# Designing a minibinder for a DUF1697 protein

The target is a DUF1697 domain-containing protein from Thermogemmatispora; the sequence used may represent just one domain. Its binding site combines loops (around V13, I40–T42 and S151), strands (V104, G168–S170) and helices (E101, I148–R150, T155, K172–T173).

Target sequence: MTSYVAFFRALNVGGHGVVSMPALRRMHEALGLQAVSTYIQTGNVLFTSDEGDALSLARQIEERFLQEFGFASRVALRSAADLEETMRANPFLREAEQAPERLVVLFLVATPLPEANTALQGLATAGPEQLQLSARGQELYVWYAGGIGRSKLTTLALERALGCPVTGRSWKTLLQIEQLLQQRQESERA

Starting binder, 63 residues in three helices: MFTEKQKRELAAIILKEFGPLLKGEKAEDNFFAILMELVGNNPTVEAKEAAWDYFVKYRKERQ

The two are predicted to dock like this:
């Protein structure tokens, strides 16, 4: 039994109306996923599964979403252990302590281009943002030193440099999700 | 650029679910972090400014 979080991409724009979090929960339950809960409107779905193949599971979730909601949303799926490592490895931990609203983790839904680091360096030198691709290339840490509101660094530009779609969560959001996943692990052991 | 309907929907979500974070000196920064998560993109500065201006009016009318 593995605890997972599914990060949905771009649920709340594009003319589809607002996605119902209870409906999203029920969709995951209908897939046979266990102990399903959602956290906030941005599309964070926590669940437990015996499935060890996270890529296969993410594809099943994406397919079912398209069928039930009538539009596509990409999903970054991470185990609780993977999220813990992602958060521990954050190169901007000191910055995040001071301004967690200015640190965003972009979760990649596919493998980045081989030249992604070079392209990201070009973007980093063009503005005040600091960028760091994770060691496994599955996350991009973005420190918005000047704040997100004034930032000209679009997610589209980052996706072009990476060669794949991403979905972002602030450090503040991730701290809460990590706590919720830890609570689930403790309950499963009890 | 967001449509008027999109700005209204975003403002409603943000106020309802994230209201406590929208107080004090970090309110604007928190708004933009939340907005980015909800839309799945860091939009242009112009679009963000318009969304913030809409939200401020939206919140004031409901106080």

All structures and outcomes here come from computation, not experiment. Each design adds binder mutations to the incumbent, the best design so far, which is initially the starting binder.

## 1. F18→P/E37→Q/L38→Y/N42→D

Problem: Does this design bind more tightly or more loosely than the incumbent?

Solution: Far more loosely, by prediction. In helix 1, P18 gives up the phenylalanine's contact with target I40. In helix 2, Q37 keeps the hydrogen bonds to target S170 and T173 but drops the charge, and Y38 loses a backbone bond to target N12. Loop residue D42 no longer bonds to target S151 or L153. Any of these losses could contribute.

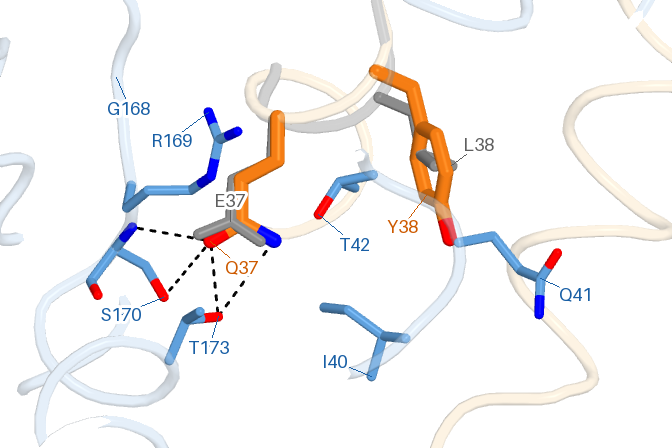
E37→Q/L38→Y near target Q41, T42, S170 and T173, with old side chains gray, new ones orange and target residues blue. Dashes in these pictures mark polar contacts in a single prediction; some don't hold up in repeat predictions, and the text doesn't count them.

## 2. Q6→M/E17→P/L21→Q/F32→I

Problem: How does binding compare after these mutations?

Solution: It is predicted to be far worse. P17 loses the glutamate's hydrogen bond to the target Q41 backbone, and proline probably strains helix 1. Q21 gains a bond to target K172, I32 still rests on target I148 and G149, and M6 remains peripheral.

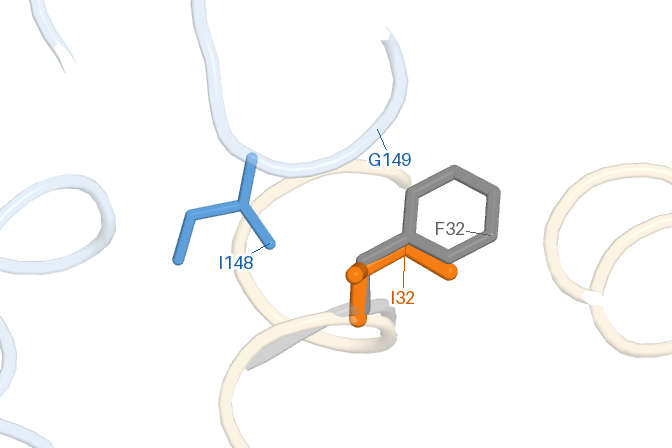
F32→I beside target I148 and G149.

## 3. E17→Y/E37→Q/V39→W/G40→Y

Problem: Is the target held more firmly?

Solution: No, far less firmly in the model, which finds no reliable binding arrangement. Binder E17 and E37 both supply hydrogen bonds in the incumbent. Large rings replacing V39, against target V13, and the loop's G40 may also crowd the interface.

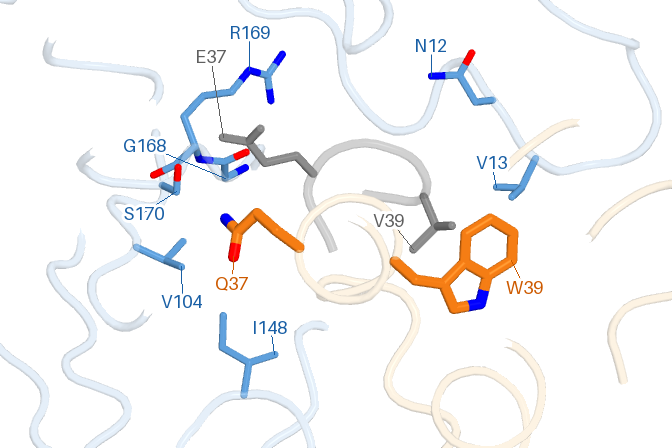
E37→Q/V39→W overlaid on the incumbent's pose, near target N12, V13 and S170.

## 4. L21→Y/E37→L/L38→Q

Problem: Is binding tighter or looser?

Solution: Predicted binding is far looser, and the binder's placement is uncertain. Leucine cannot reproduce the side-chain bonds from binder E37 to target S170 and T173, a plausible cause. The leucines lying against target K172 and against Q41 and T42 are also replaced.

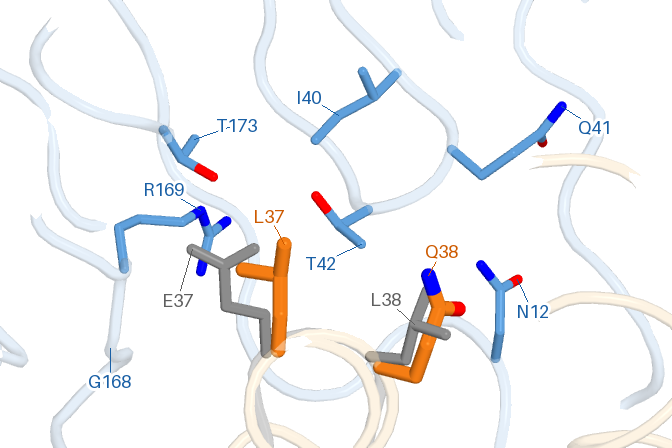
E37→L/L38→Q near target Q41, T42, R169 and T173.

## 5. E9→T/F32→Y/R59→K

Problem: How does this design compare with the incumbent?

Solution: It is predicted to bind better and becomes the incumbent. Y32 keeps an aromatic ring on target I148 and G149, T9 only grazes target V18, and K59 makes no lasting contact. Binder E17 now also touches target I40, and E37 gains a hydrogen bond to target T42, although D29 loses a salt bridge and L38 a backbone bond. No single mutation can be credited.

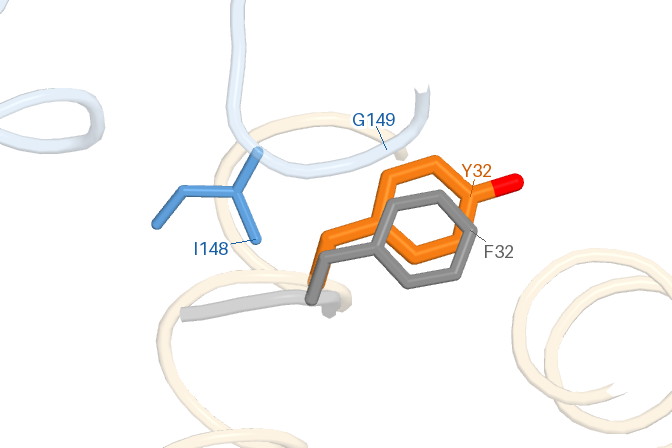
F32→Y beside target I148 and G149.

## 6. Y32→H/A33→P/N41→Q

Problem: Do these mutations give a firmer grip?

Solution: No, the computed grip is weaker. H32 still meets target I148 and G149, and P33 adds I148 to its contact with target E101. Binder Q41, however, lacks the asparagine's hydrogen bond to the target T155 backbone. That loss or the smaller, more polar ring at 32 may matter.

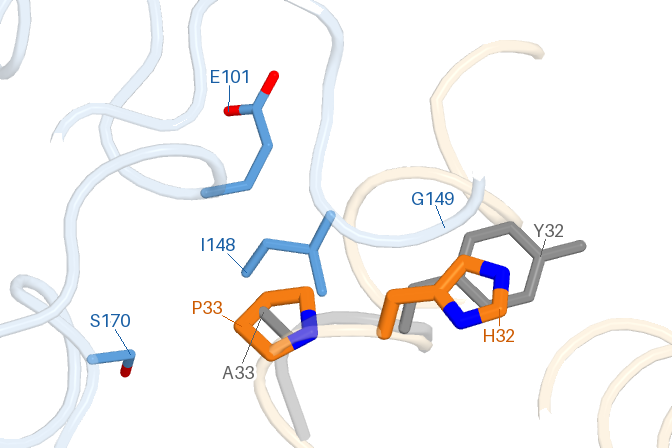
Y32→H/A33→P near target E101, I148 and G149.

## 7. Q6→H/E17→Y/D29→M/N42→L

Problem: Does this design bind more tightly or more loosely?

Solution: Far more loosely, the model predicts, with no dependable pose. Leucine lacks the amide with which binder N42 bonds to target S151 and L153, and E17 is replaced too. These changes may outweigh any relief from removing binder D29's negative charge beside target E101.

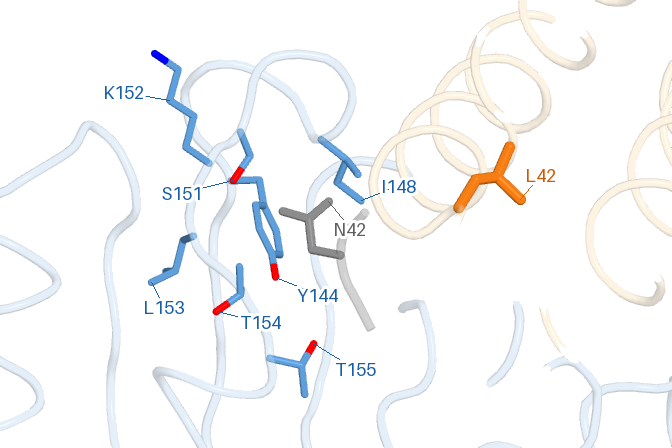
N42→L overlaid on the incumbent's pose, near target S151, L153 and T155.

## 8. A33→G/E37→Q/N42→K

Problem: How does binding compare now?

Solution: It is expected to be far worse. K42 makes no stable contact, leaving target S151 and L153 without the asparagine's bonds. Q37 retains bonds to target S170 and T173 but not T42. G33 only brushes target E101, and glycine may loosen helix 2.

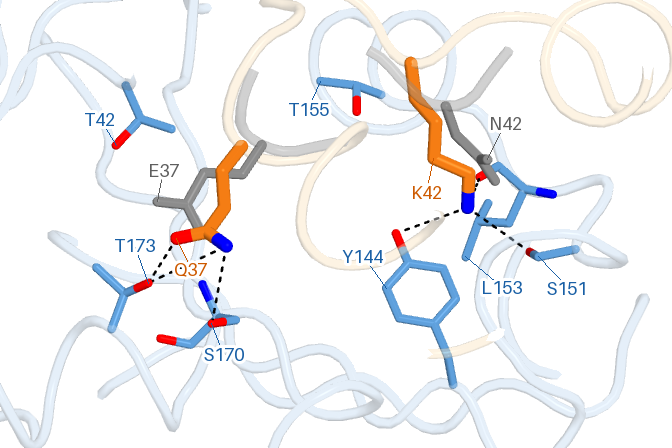
E37→Q/N42→K near target T42, S151, L153, S170 and T173.

## 9. Y32→I/E37→T/N41→L

Problem: Is the target bound more firmly?

Solution: No, far less firmly by prediction. T37 appears too short to reach target S170 and T173, bonding only through its backbone to target T42. L41 touches target T155 without a hydrogen bond, and I32 scarcely reaches target I148 and G149.

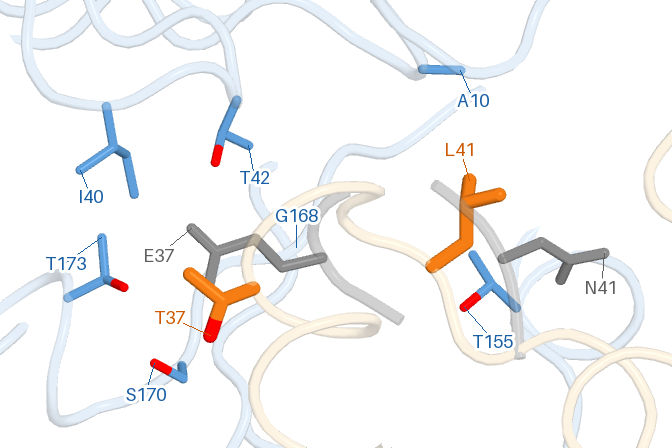
E37→T/N41→L near target T42, T155, S170 and T173.

## 10. E17→S/E37→R/N42→F

Problem: Is binding tighter or looser?

Solution: Modelled binding is far looser, with no convincing pose. All the replaced residues hydrogen-bond to the target in the incumbent. Serine shortens position 17, phenylalanine removes the polar group at 42, and arginine at 37 would bring positive charge near target R169.

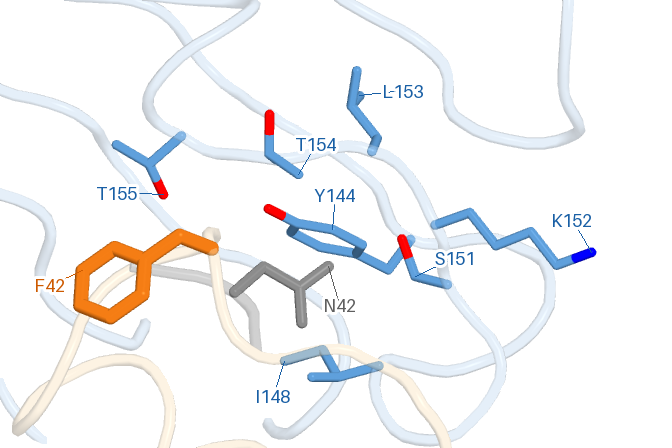
N42→F overlaid on the incumbent's pose, near target S151, L153 and T155.

## 11. A33→I/E37→R/N41→Q/K48→H

Problem: How does this design compare with the incumbent?

Solution: It is predicted to bind far worse and cannot be placed reliably. Besides the charge reversal at 37, histidine may be too short to replace K48 in helix 3, which bonds to the backbone of target I148, G149 and S151. The contacts with target E101 and T155 may also be disturbed.

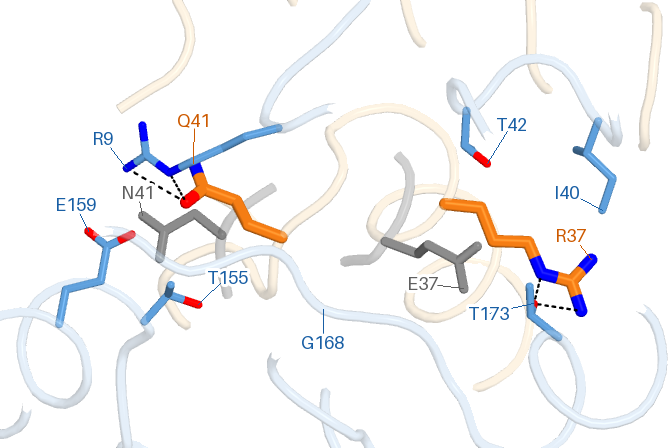
E37→R/N41→Q near target T42, T155 and T173.

## 12. I13→F/E17→I/E37→A/V45→R

Problem: Do these mutations hold the target more firmly?

Solution: No, the predicted hold is far weaker and the pose unresolved. Neither I17 nor A37 can form side-chain hydrogen bonds. R45 would also put positive charge where the valine rests on target R150, while F13 adds bulk near target V18 and Q41.

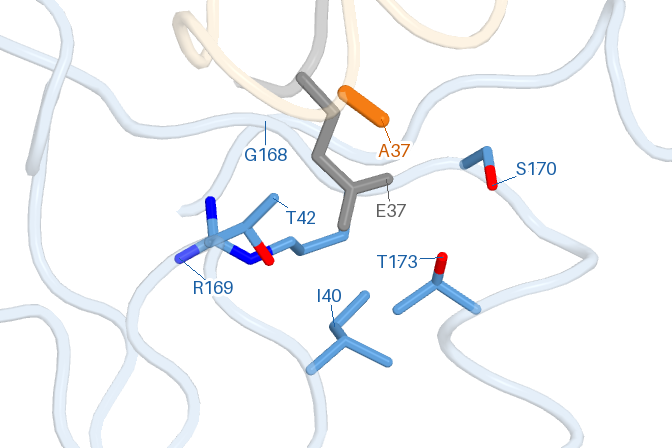
E37→A near target T42, R169, S170 and T173.

## 13. M36→Q/G40→Q/N42→Y/V45→M

Problem: Does this design bind more tightly or more loosely?

Solution: Far more loosely, as computed. Q36 bonds to target Y144 but gives up the methionine's hydrophobic contact with target V104. Y42 leaves target S151 and L153 for L156, and binder N41 loses target T155. M45 stays on target R150. New bonds from Q40 to target T155, T167 and G168 apparently do not compensate.

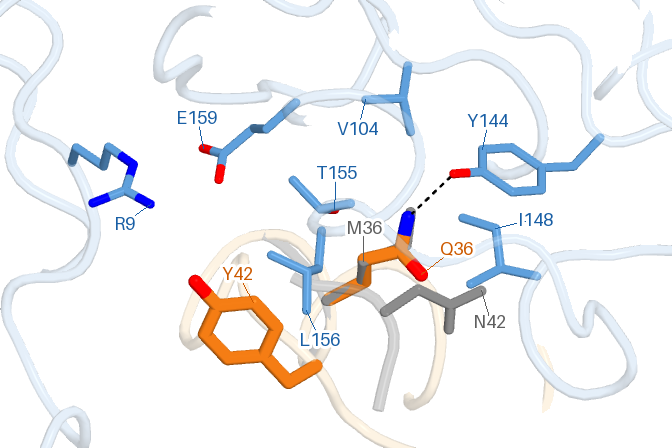
N42→Y/M36→Q near target V104, Y144, I148 and L156, with the old binder overlaid on the new pose.

## 14. L10→F/M36→Y/K48→Q

Problem: How does binding compare after these mutations?

Solution: It is predicted to be far worse. F10 gains contact with target V13, and Y36 reaches target L106 and G168 while leaving Y144. But Q48 loses the lysine's bonds to the target backbone, and binder E37, N41 and N42 also shed hydrogen bonds. Extra packing seems a poor exchange here.

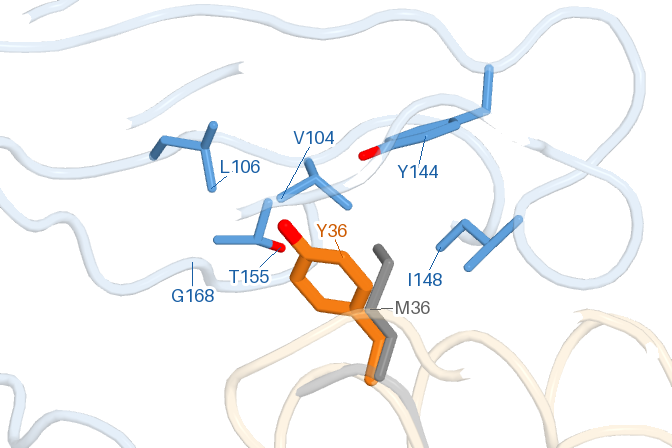
M36→Y among target V104, L106, Y144, I148 and G168.

## 15. L10→M/L21→D/N30→V/E37→W

Problem: Is the target held more firmly?

Solution: No, far less firmly in the model. W37 spreads across target I40, T42 and R169 but makes none of the glutamate's hydrogen bonds, the likeliest cost. D21 forms a salt bridge with target K172, and M10 and V30 meet target V13 and E101 respectively, without rescuing the design.

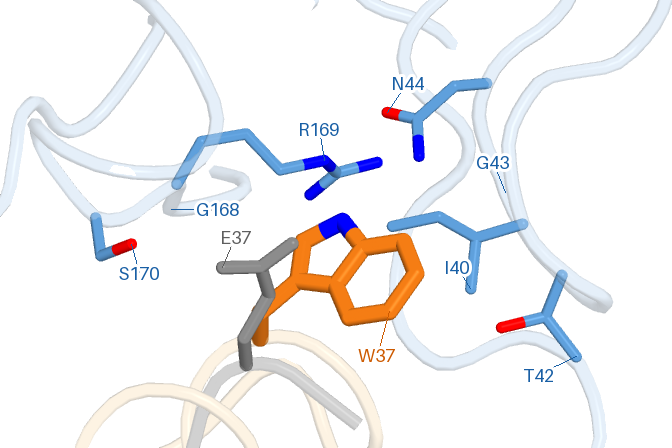
E37→W near target I40, T42, N44 and R169.

## 16. Q6→D/E17→P/L38→E

Problem: Is binding tighter or looser?

Solution: The prediction is far looser. P17 abandons target I40 and Q41 and may kink helix 1. E38 bonds to target T42 but leaves Q41, while binder E37 loses its own bond to T42. D6 gains bonds to the backbone of target G14 and G15, apparently too little in return.

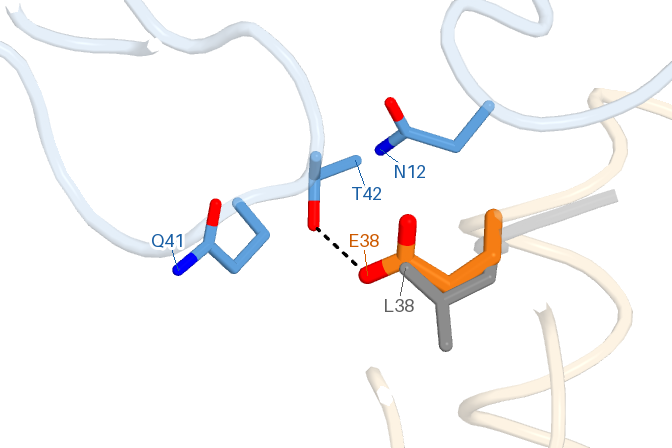
L38→E near target N12, Q41 and T42.

## 17. T9→S/F18→L/Y32→W

Problem: How does this design compare with the incumbent?

Solution: It is expected to bind worse. L18 no longer reaches target I40, the larger W32 finds only the same target I148 and G149, and S9 stays marginal. With small gains elsewhere, the contacts do not clearly explain the decline.

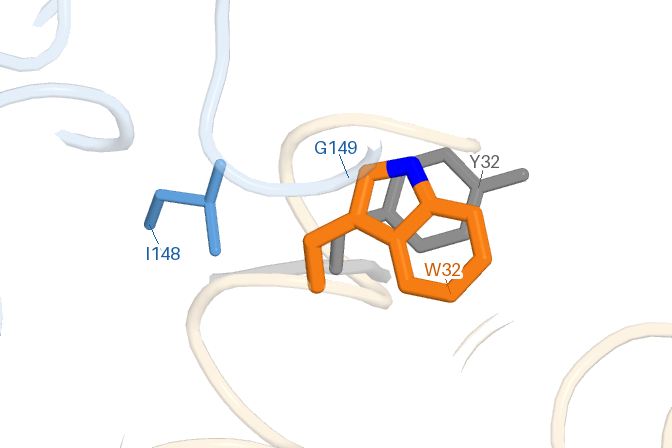
Y32→W beside target I148 and G149.

## 18. L10→I/F18→H/A33→P/F55→Y

Problem: Do these mutations give a firmer grip?

Solution: Yes, the predicted grip is firmer, and this design becomes the incumbent. I10 settles against target V13, joined by binder F2 and Q6. P33 touches target I148 as well as E101. H18 only skims target I40, Y55 makes no lasting contact, and binder L21 leaves target K172. Added hydrophobic packing may explain the gain, but A33→P also appears in the weaker design 6, so its own effect is unclear.

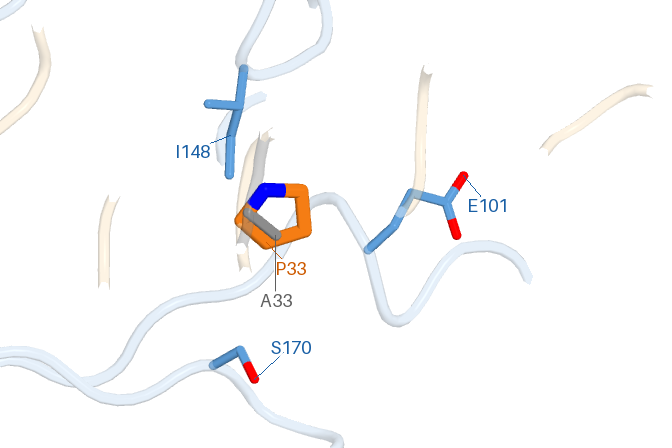
A33→P near target E101, I148 and S170.

## The best design

Design 18 ranks best overall, with a confidently predicted interface. It carries E9→T/L10→I/F18→H/F32→Y/A33→P/F55→Y/R59→K relative to the start.

Final sequence: MFTEKQKRTIAAIILKEHGPLLKGEKAEDNFYPILMELVGNNPTVEAKEAAWDYYVKYKKERQ

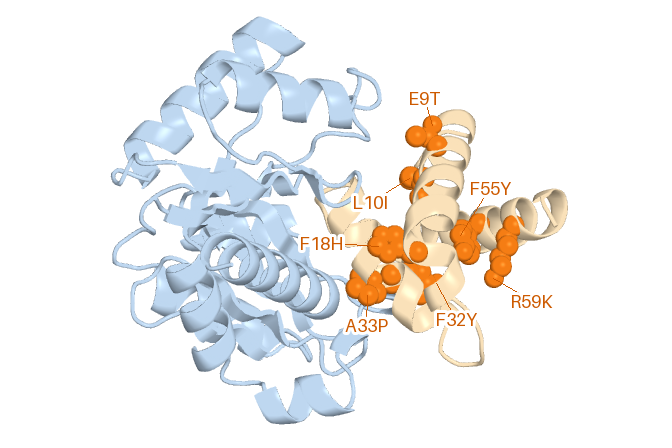
The final complex, with the target pale blue, the binder pale orange and side chains that differ from the start as orange spheres.

## What this target wants

The predictions favor keeping the binder's polar anchors: E37 for target T42, S170 and T173; N42 for target S151, L153 and T155; and E17 for the target Q41 backbone. Every design replacing one fares far worse, even with glutamine at 37 or aspartate at 42. Binder N41 at target T155 and K48 at the backbone of target I148 and S151 also look worth keeping. Mutations always come in groups, so these roles remain inferences.

Around those anchors, the models favor flexible, hydrophobic M36 against target V104, Y144 and I148, leucine at 38 against target Q41, and tyrosine at 32 over target I148 and G149. Modest nonpolar side chains at 10, 33, 39 and 45 complete the packing.

They disfavor proline at 17 or 18, positive charge at 37, bulky replacements at 40 or 42, and trading the anchors' hydrogen bonds for extra packing or peripheral bonds.